# Minibinder mutations against Photobacterium FliJ

The target is FliJ from Photobacterium, a protein of the flagellar export apparatus. The site is mostly helical, with nonpolar side chains lying among polar and charged ones. Every structure and binding outcome here comes from computation, and none from measurement.

Target sequence (possibly one domain of the protein): MMKGRLKAVSQLQQIAEQQRDRHGQHFARQQDQVGFFAQQLQALAGLKSGCQQEGSAGLNALALQNTTQVNSMLSRLISHQQHEMALMHAESQRTKKALEQSQVKVKGLETVMERWQAKQRYEQAKKEQKFIEDLINARCKLKKI

Starting binder sequence: MRERRRRFRESLRLFAEVLRFLMRNFPRNPSQLSREFLRALLDILRESFRALRRYYGSPFTPEAREIERLIRRVRRLLR

Modelled complex:
């Protein structure tokens, strides 16, 4: 009876650990993706600042021809990438919450497993003590001869 | 729901719009600074396109093929 319960809990713990590991790997990938978007936004902001400086300095006909259109496209691109990053960040927060929940489950199953293993070891030790006591009693009877 | 694929396609449409602008408005007599700026913008668009494909895990689409063709054409024009 006890061995069957330990095997069942061990299988549940293994499944829970696999789920935790999967969420952890997913969260790490999402954090990398958010970092990539942050780096791209920093680069785009630098390009937009440079484009505005070129136009403001009264540069040649090319600056007049292209500056407004490029600035408008950079602004749209920055806004789009900001939105994508915000969505990825929100998704990563949901994954973080799922990871935290799976960590609690893993810890709870570990606690149950430890308690049942300790009980099994205690019961086995009692059986071994009784076996030794029975051997000592049988040995004492044999000494009468 | 394939929300991730929809957002990927929307991103590609925006990138295609920018690349078509670069092709249409390739300067006939660009300053060195203007060429350097446009080259940097192209590089950022290429990196963003590759990242979107990698992170969103989308299969090849007609939009993605168009972006690849446009990138090659803009690179040839900007040399």
């Amino acid at each position: 009876m006890m061995k069957g319960r330990l095997k069942a809990v061990s299988q549940l713990q293994q499944i829970a650990e696999q789920q935790r590991d999967r969420h952890g790997q997913h969260f790490a990938r999402q954090q990398d993706q958010v970092g990539f978007f942050a780096q791209q936004l920093q680069a785009l902001a630098g390009l937009k600042s440079g484009c505005q400086q070129e136009g403001s300095a009264g540069l040649n006909a090319l600056a007049l021809q292209n500056t407004t259109q490029v600035n408008s496209m950079l602004s749209r691109l920055i806004s789009h990438q900001q939105h994508e990053m915000a969505l990825m960040h929100a998704e990563s927060q949901r994954t973080k919450k799922a990871l935290e929940q799976s960590q609690v489950k893993v810890k709870g199953l570990e606690t149950v497993m430890e308690r049942w293993q300790a009980k099994q070891r205690y019961e086995q030790a009692k059986k071994e003590q009784k076996f030794i006591e029975d051997l000592i009693n049988a040995r004492c009877k044999l000494k009468k001869i | 729901m394939r929300e991730r694929r929809r957002r990927f396609r929307e991103s590609l449409r925006l990138f295609a719009e920018v690349l078509r602008f670069l092709m249409r408005n390739f300067p006939r007599n660009p300053s060195q600074l203007s060429r350097e700026f446009l080259r940097a913008l192209l590089d950022i668009l290429r990196e963003s396109f590759r990242a979107l494909r990698r992170y969103y895990g989308s299969p090849f689409t007609p939009e993605a093929r168009e972006i690849e063709r446009l990138i090659r054409r803009v690179r040839r024009l900007l040399r």

The 79-residue binder meets the target mainly through helices 1 and 2. Mutations are always in the binder, and each mutant is compared with the reference, the best design so far.

## 1. L14F+F37M

In the binder, L14 on helix 1 touches target L77 and H80, while F37 on helix 2 lies against target L47, C51, V70 and L74. Applied to the reference, the pair is predicted to disfavor binding. The mutant cannot be placed reliably on the target, so contacts offer no explanation.

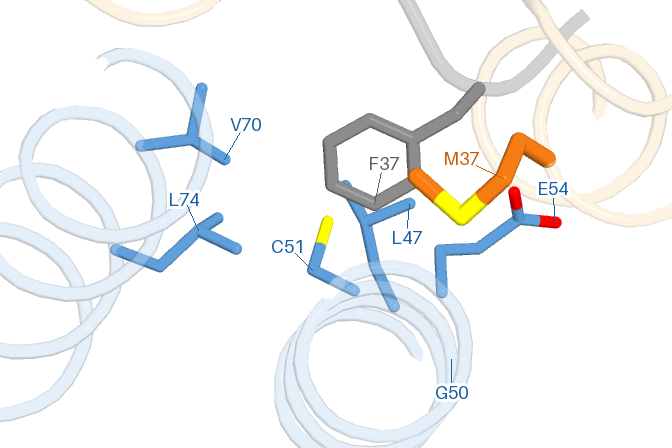
F37M beside target L47, C51, V70 and L74, with the old side chain gray, the new one orange and target residues blue. Each close-up shows one of several predicted models, with close polar atoms joined by dashes; only those that persist from model to model count as bonds in the text.

## 2. L14V+F21G

Along helix 1, L14 touches target L77 and H80, and F21 covers target Q69, V70 and M73. The binder bearing L14V+F21G is predicted to stick worse than the reference. Its bound position is uncertain. Glycine removes an aromatic surface and tends to loosen helices, a possible cause that this pair does not isolate.

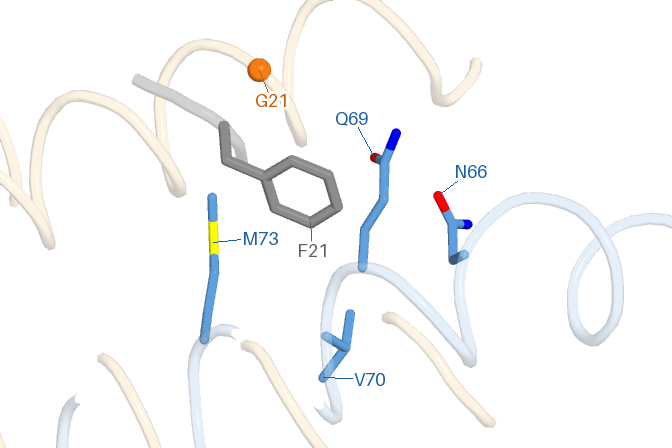
F21G overlaid on the earlier design's pose, near target N66, Q69, V70 and M73.

## 3. M1S+L52Y

M1, at the binder's N-terminus, has no lasting contact, while L52 on helix 2 touches target F37. Relative to the reference, M1S+L52Y is predicted to bind far better, and it becomes the new reference.

Binder S1 stays out of the interface. Y52 keeps the contact with target F37 and adds a hydrogen bond to target Q81, while binder Y55 reaches target Q30. Tyrosine plausibly suits this mixed surface by offering both a ring and a hydroxyl, though neither mutation is tested alone.

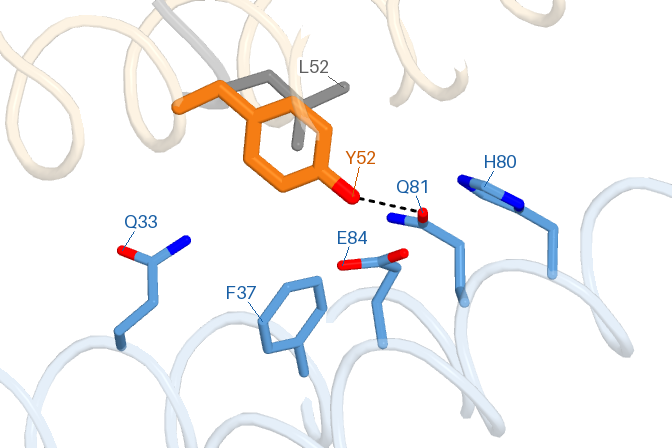
L52Y among target Q33, F37, H80, Q81 and E84.

## 4. E47A

E47 on helix 2 only grazes target Q40. In the modelled complex, E47A is an affinity-reducing change. The alanine has no stable partner, although binder E10 now meets target H80 and binder F21 meets target N66. These contacts do not readily explain the loss.

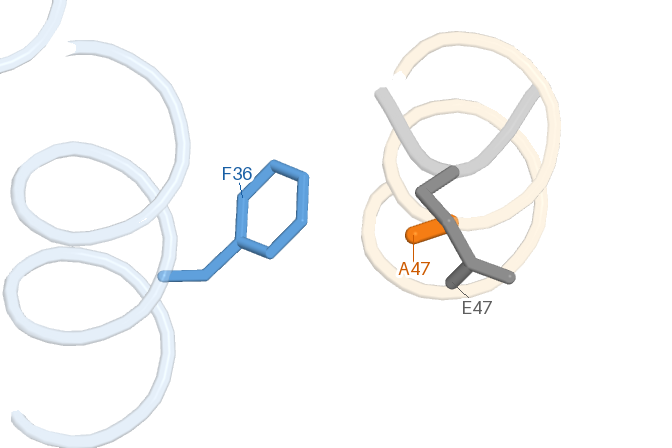
E47A near target F36.

## 5. F37V+L41M+A51M

On helix 2, F37 rests against target L47, C51 and V70, L41 touches target L47, and A51 brushes target Q33. The predicted interaction between the target and this mutant suffers greatly.

Binder V37 hardly reaches target L47 and C51. M41 retains target L47 and M51 meets target F36 and F37, but binder Y55 loses target Q30 and M88. Valine may be too short to fill the space left by the ring, although either methionine could also contribute.

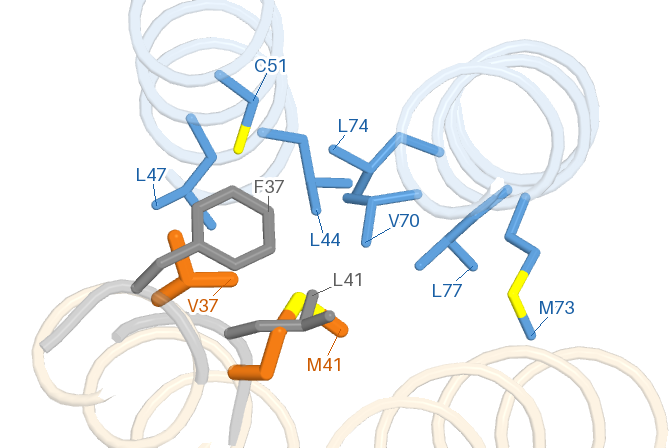
F37V and L41M with target L44, L47, C51, V70 and L74.

## 6. R4L+L14S+Y52L

On helix 1, R4 forms a salt bridge with target E91, and L14 touches target L77 and H80. On helix 2, Y52 touches target F37 and hydrogen-bonds to target Q81. For this mutant, we'd expect binding to be far weaker than the reference's. No dependable complex emerges. Removing a charge, a nonpolar side chain and the tyrosine together may simply take away too much.

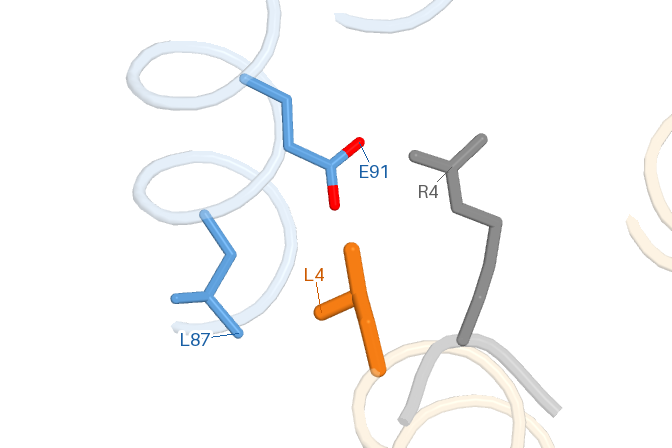
R4L overlaid on the earlier design's pose, near target L87 and E91.

## 7. S11Q

S11 on helix 1 hydrogen-bonds to target H80. Applied to the reference, S11Q strongly disfavors predicted binding. Glutamine still touches the histidine, but the hydrogen bond is gone. Its longer side chain probably carries the polar group too far for a spot that suits a short hydroxyl.

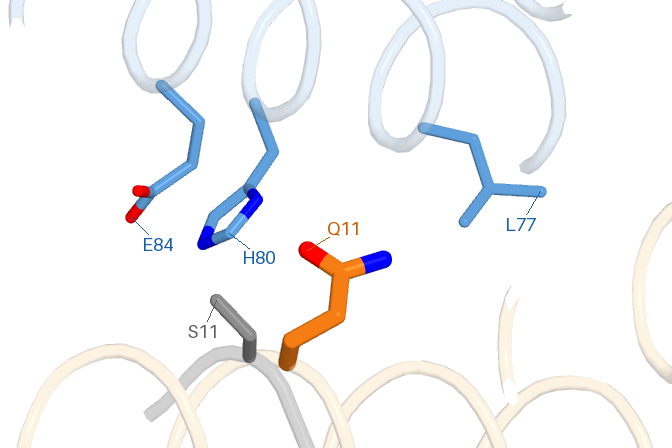
S11Q with target L77, H80 and E84.

## 8. F37H

Binder F37 sits against target L47, C51 and V70. The binder bearing F37H is expected to stick worse than the reference. Histidine keeps target L47 and hydrogen-bonds to target E54, but gives up C51 and V70. Binder I44 also loses target L47. The new polar bond apparently cannot make up for poorer coverage of this hydrophobic patch.

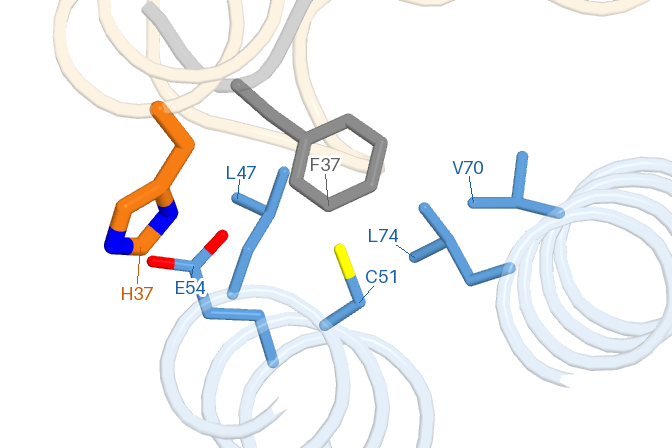
F37H with target L47, C51, E54, V70 and L74.

## 9. R4Y+F21G+Y56L

Binder R4 pairs with target E91, F21 covers target Q69, V70 and M73, and Y56 on helix 2 lightly touches target E84. Relative to the reference, this mutant is predicted to bind far worse. Its placement is too uncertain to read contacts from. Both mutants containing F21G fare poorly, which suggests that the ring matters but does not prove it.

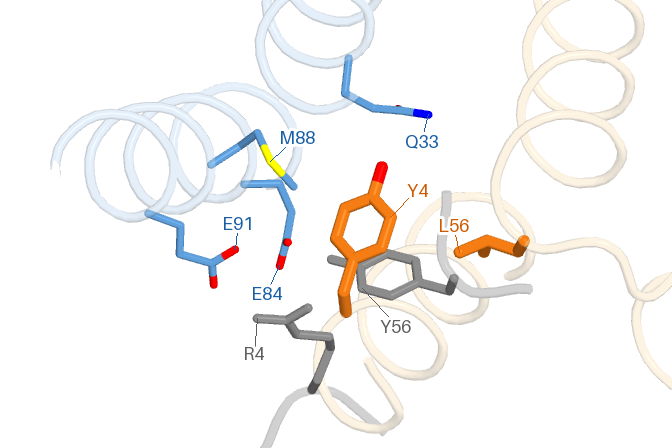
R4Y and Y56L with target Q33, E84, M88 and E91.

## 10. S11T+E17K+S48A

On helix 1, S11 hydrogen-bonds to target H80 and E17 forms a salt bridge with target R76. S48 on helix 2 hydrogen-bonds to target Q40. The combination is computed to be a strongly affinity-reducing change. No trustworthy bound arrangement results. Lysine could repel target R76 and alanine has no hydroxyl to offer, but the individual effects cannot be separated here.

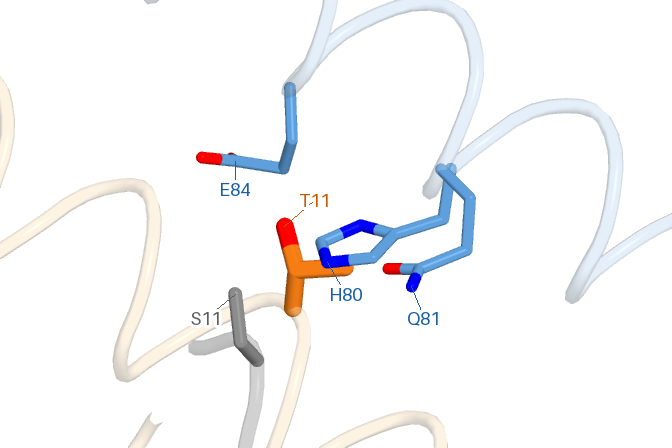
S11T overlaid on the earlier design's pose, near target H80, Q81 and E84.

## 11. L14V

Binder L14 lies against target L77 and H80. The modelled interaction with the target benefits from L14V, which joins M1S+L52Y in the reference.

Valine keeps the contact with target H80, and binder V18 now reaches target L77. A smaller nonpolar side chain may let helix 1 settle more comfortably. The result also points to F21G as the likelier liability in mutant 2.

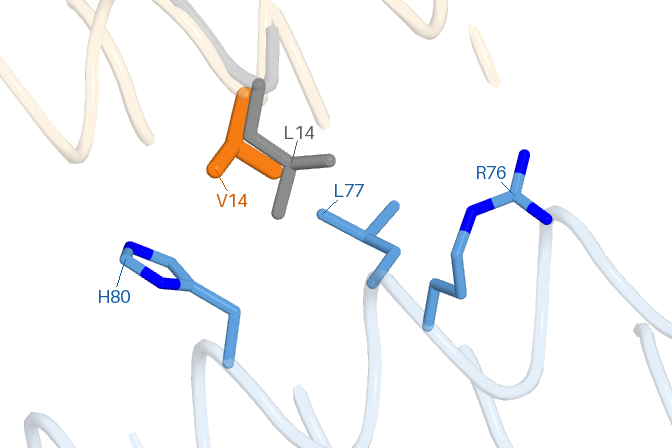
L14V with target R76, L77 and H80.

## 12. F15D+L22D+A51M

On helix 1, F15 contacts target L77 and Q81, and L22 skims target M73. A51 on helix 2 touches target F36. For this mutant, we'd expect much weaker binding than the reference's.

The binder shifts on the target. Its D15 only grazes target H80 and H83, D22 touches target M73 and forms a salt bridge with target R76, and M51 meets target F36 and F37. Binder F8, V18 and L19 gain contacts, but R7 loses target L87 and its salt bridges to target E84 and E91. Placing charges beside nonpolar target residues may drive the shift, though A51M cannot be excluded.

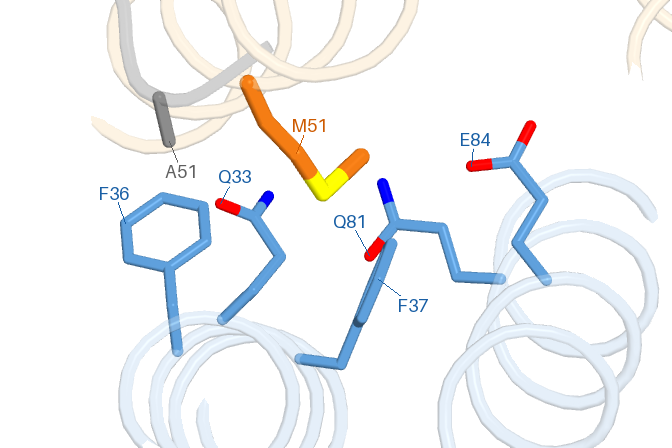
A51M with target Q33, F36, F37, Q81 and E84.

## 13. S11T+D43E+E47R

Binder S11 touches and hydrogen-bonds to target H80. On helix 2, D43 has no persistent contact and E47 rests on target F36. Applied to the reference, these mutations are predicted to favor binding, and all three are carried forward.

Binder T11 preserves both interactions with target H80, E43 stays uninvolved, and R47 spans target F36 and Q40. Binder V18 loses target L77. Threonine retains the short hydroxyl and arginine offers longer reach, but the gain belongs to the set. S11T now looks less likely to explain mutant 10.

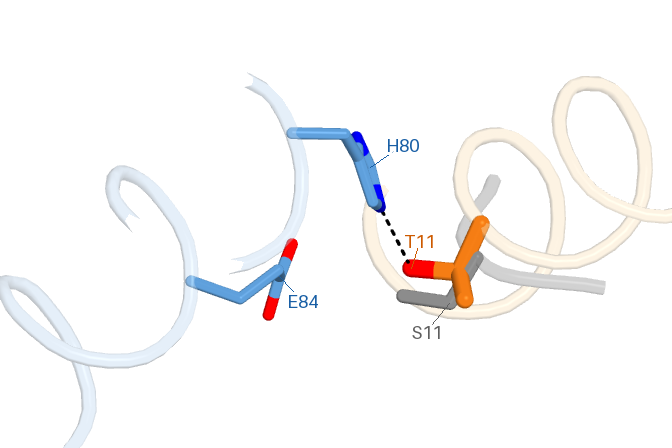
S11T with target H80 and E84.

## 14. S34P+A51G

On helix 2, S34 brushes target L62 and A51 nestles against target F36 and F37. The binder bearing S34P+A51G is predicted to stick less well than the reference.

Binder P34 just reaches target E54, and G51 only skims target Q33 and F36. Binder L41, R47 and Y52 lose target L74, Q40 and M88, respectively. Proline and glycine can each disturb a helix, so either might account for the looser fit.

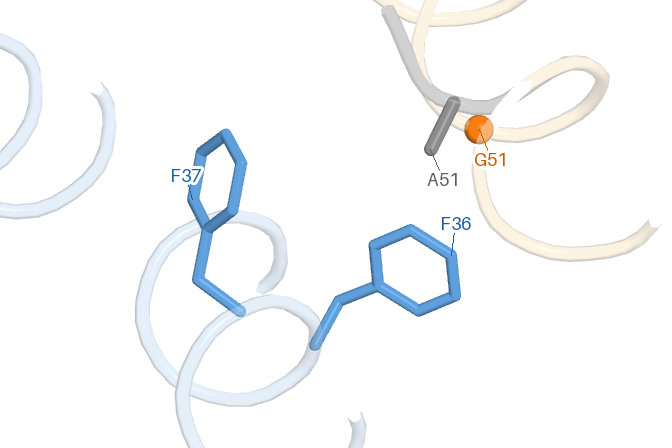
A51G beside target F36 and F37.

## 15. N25Q

N25 on helix 1 makes marginal contact with target Q69. Relative to the reference, N25Q is predicted to bind about the same, and it is not carried forward. Glutamine finds no lasting partner, suggesting that this peripheral position contributes little with either amide.

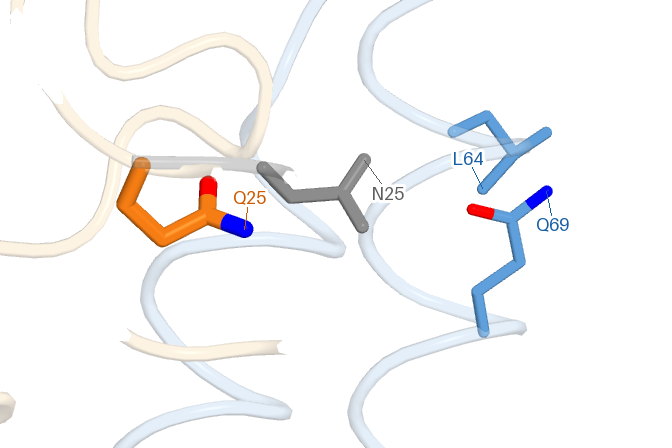
N25Q near target L64 and Q69.

## 16. S48T

S48 on helix 2 lightly touches target F37, Q40 and Q81. In the modelled complex, S48T is an affinity-reducing change. Threonine makes faint contact with target F36, Q40 and Q81. Binder Y55 gains a backbone hydrogen bond with target R29 and a contact with target Q30, while binder R47 loses target Q40. The added methyl may nudge helix 2, but the contacts give no clear cause.

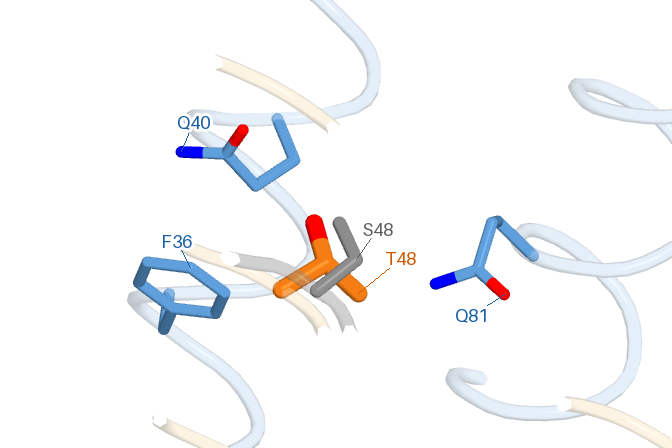
S48T with target F36, Q40 and Q81.

## The resulting design

The best design is mutant 13, which carries M1S+S11T+L14V+D43E+E47R+L52Y. It is predicted to bind far better than the start, and its interface is modelled with confidence.

Final binder sequence: SRERRRRFRETLRVFAEVLRFLMRNFPRNPSQLSREFLRALLEILRRSFRAYRRYYGSPFTPEAREIERLIRRVRRLLR

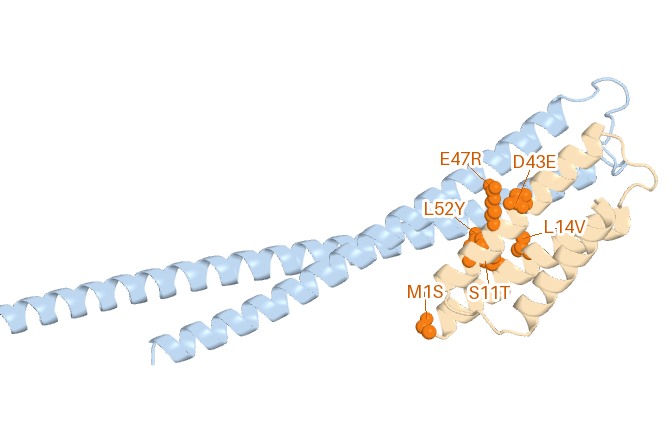
The final complex, with the target pale blue, the binder pale orange and side chains that differ from the start as orange spheres.

## What the predictions favor

The predictions favor nonpolar coverage of target L47, V70, M73, L74 and L77. Binder F15, V18, F21 and L22 supply it from helix 1, and F37, A40, L41, I44 and L45 from helix 2. Phenylalanine is preferred over histidine at binder position 37, and valine over leucine at 14.

Around target F36 and F37, the favored binder has alanine at 51, arginine at 47 and tyrosine at 52, although the evidence for these comes largely from combined mutations. In the final model, Y52 lies against target F37, E84 and M88, and its earlier hydrogen bond to target Q81 is absent.

Among the binder's polar positions, 11 favors a short hydroxyl that can bond to target H80, and 48 favors serine over threonine. Binder R4 and R7 form salt bridges with the acidic patch of target E84 and E91, to which binder Y55 and Y56 also hydrogen-bond. Binder E17 pairs with target R76.

Single mutations argue against glutamine at 11, histidine at 37, alanine at 47 and threonine at 48. With less certainty, the combined mutants argue against glycine at 21 or 51, aspartate at 15 or 22, lysine at 17, proline at 34, and replacing the binder's R4 or F37.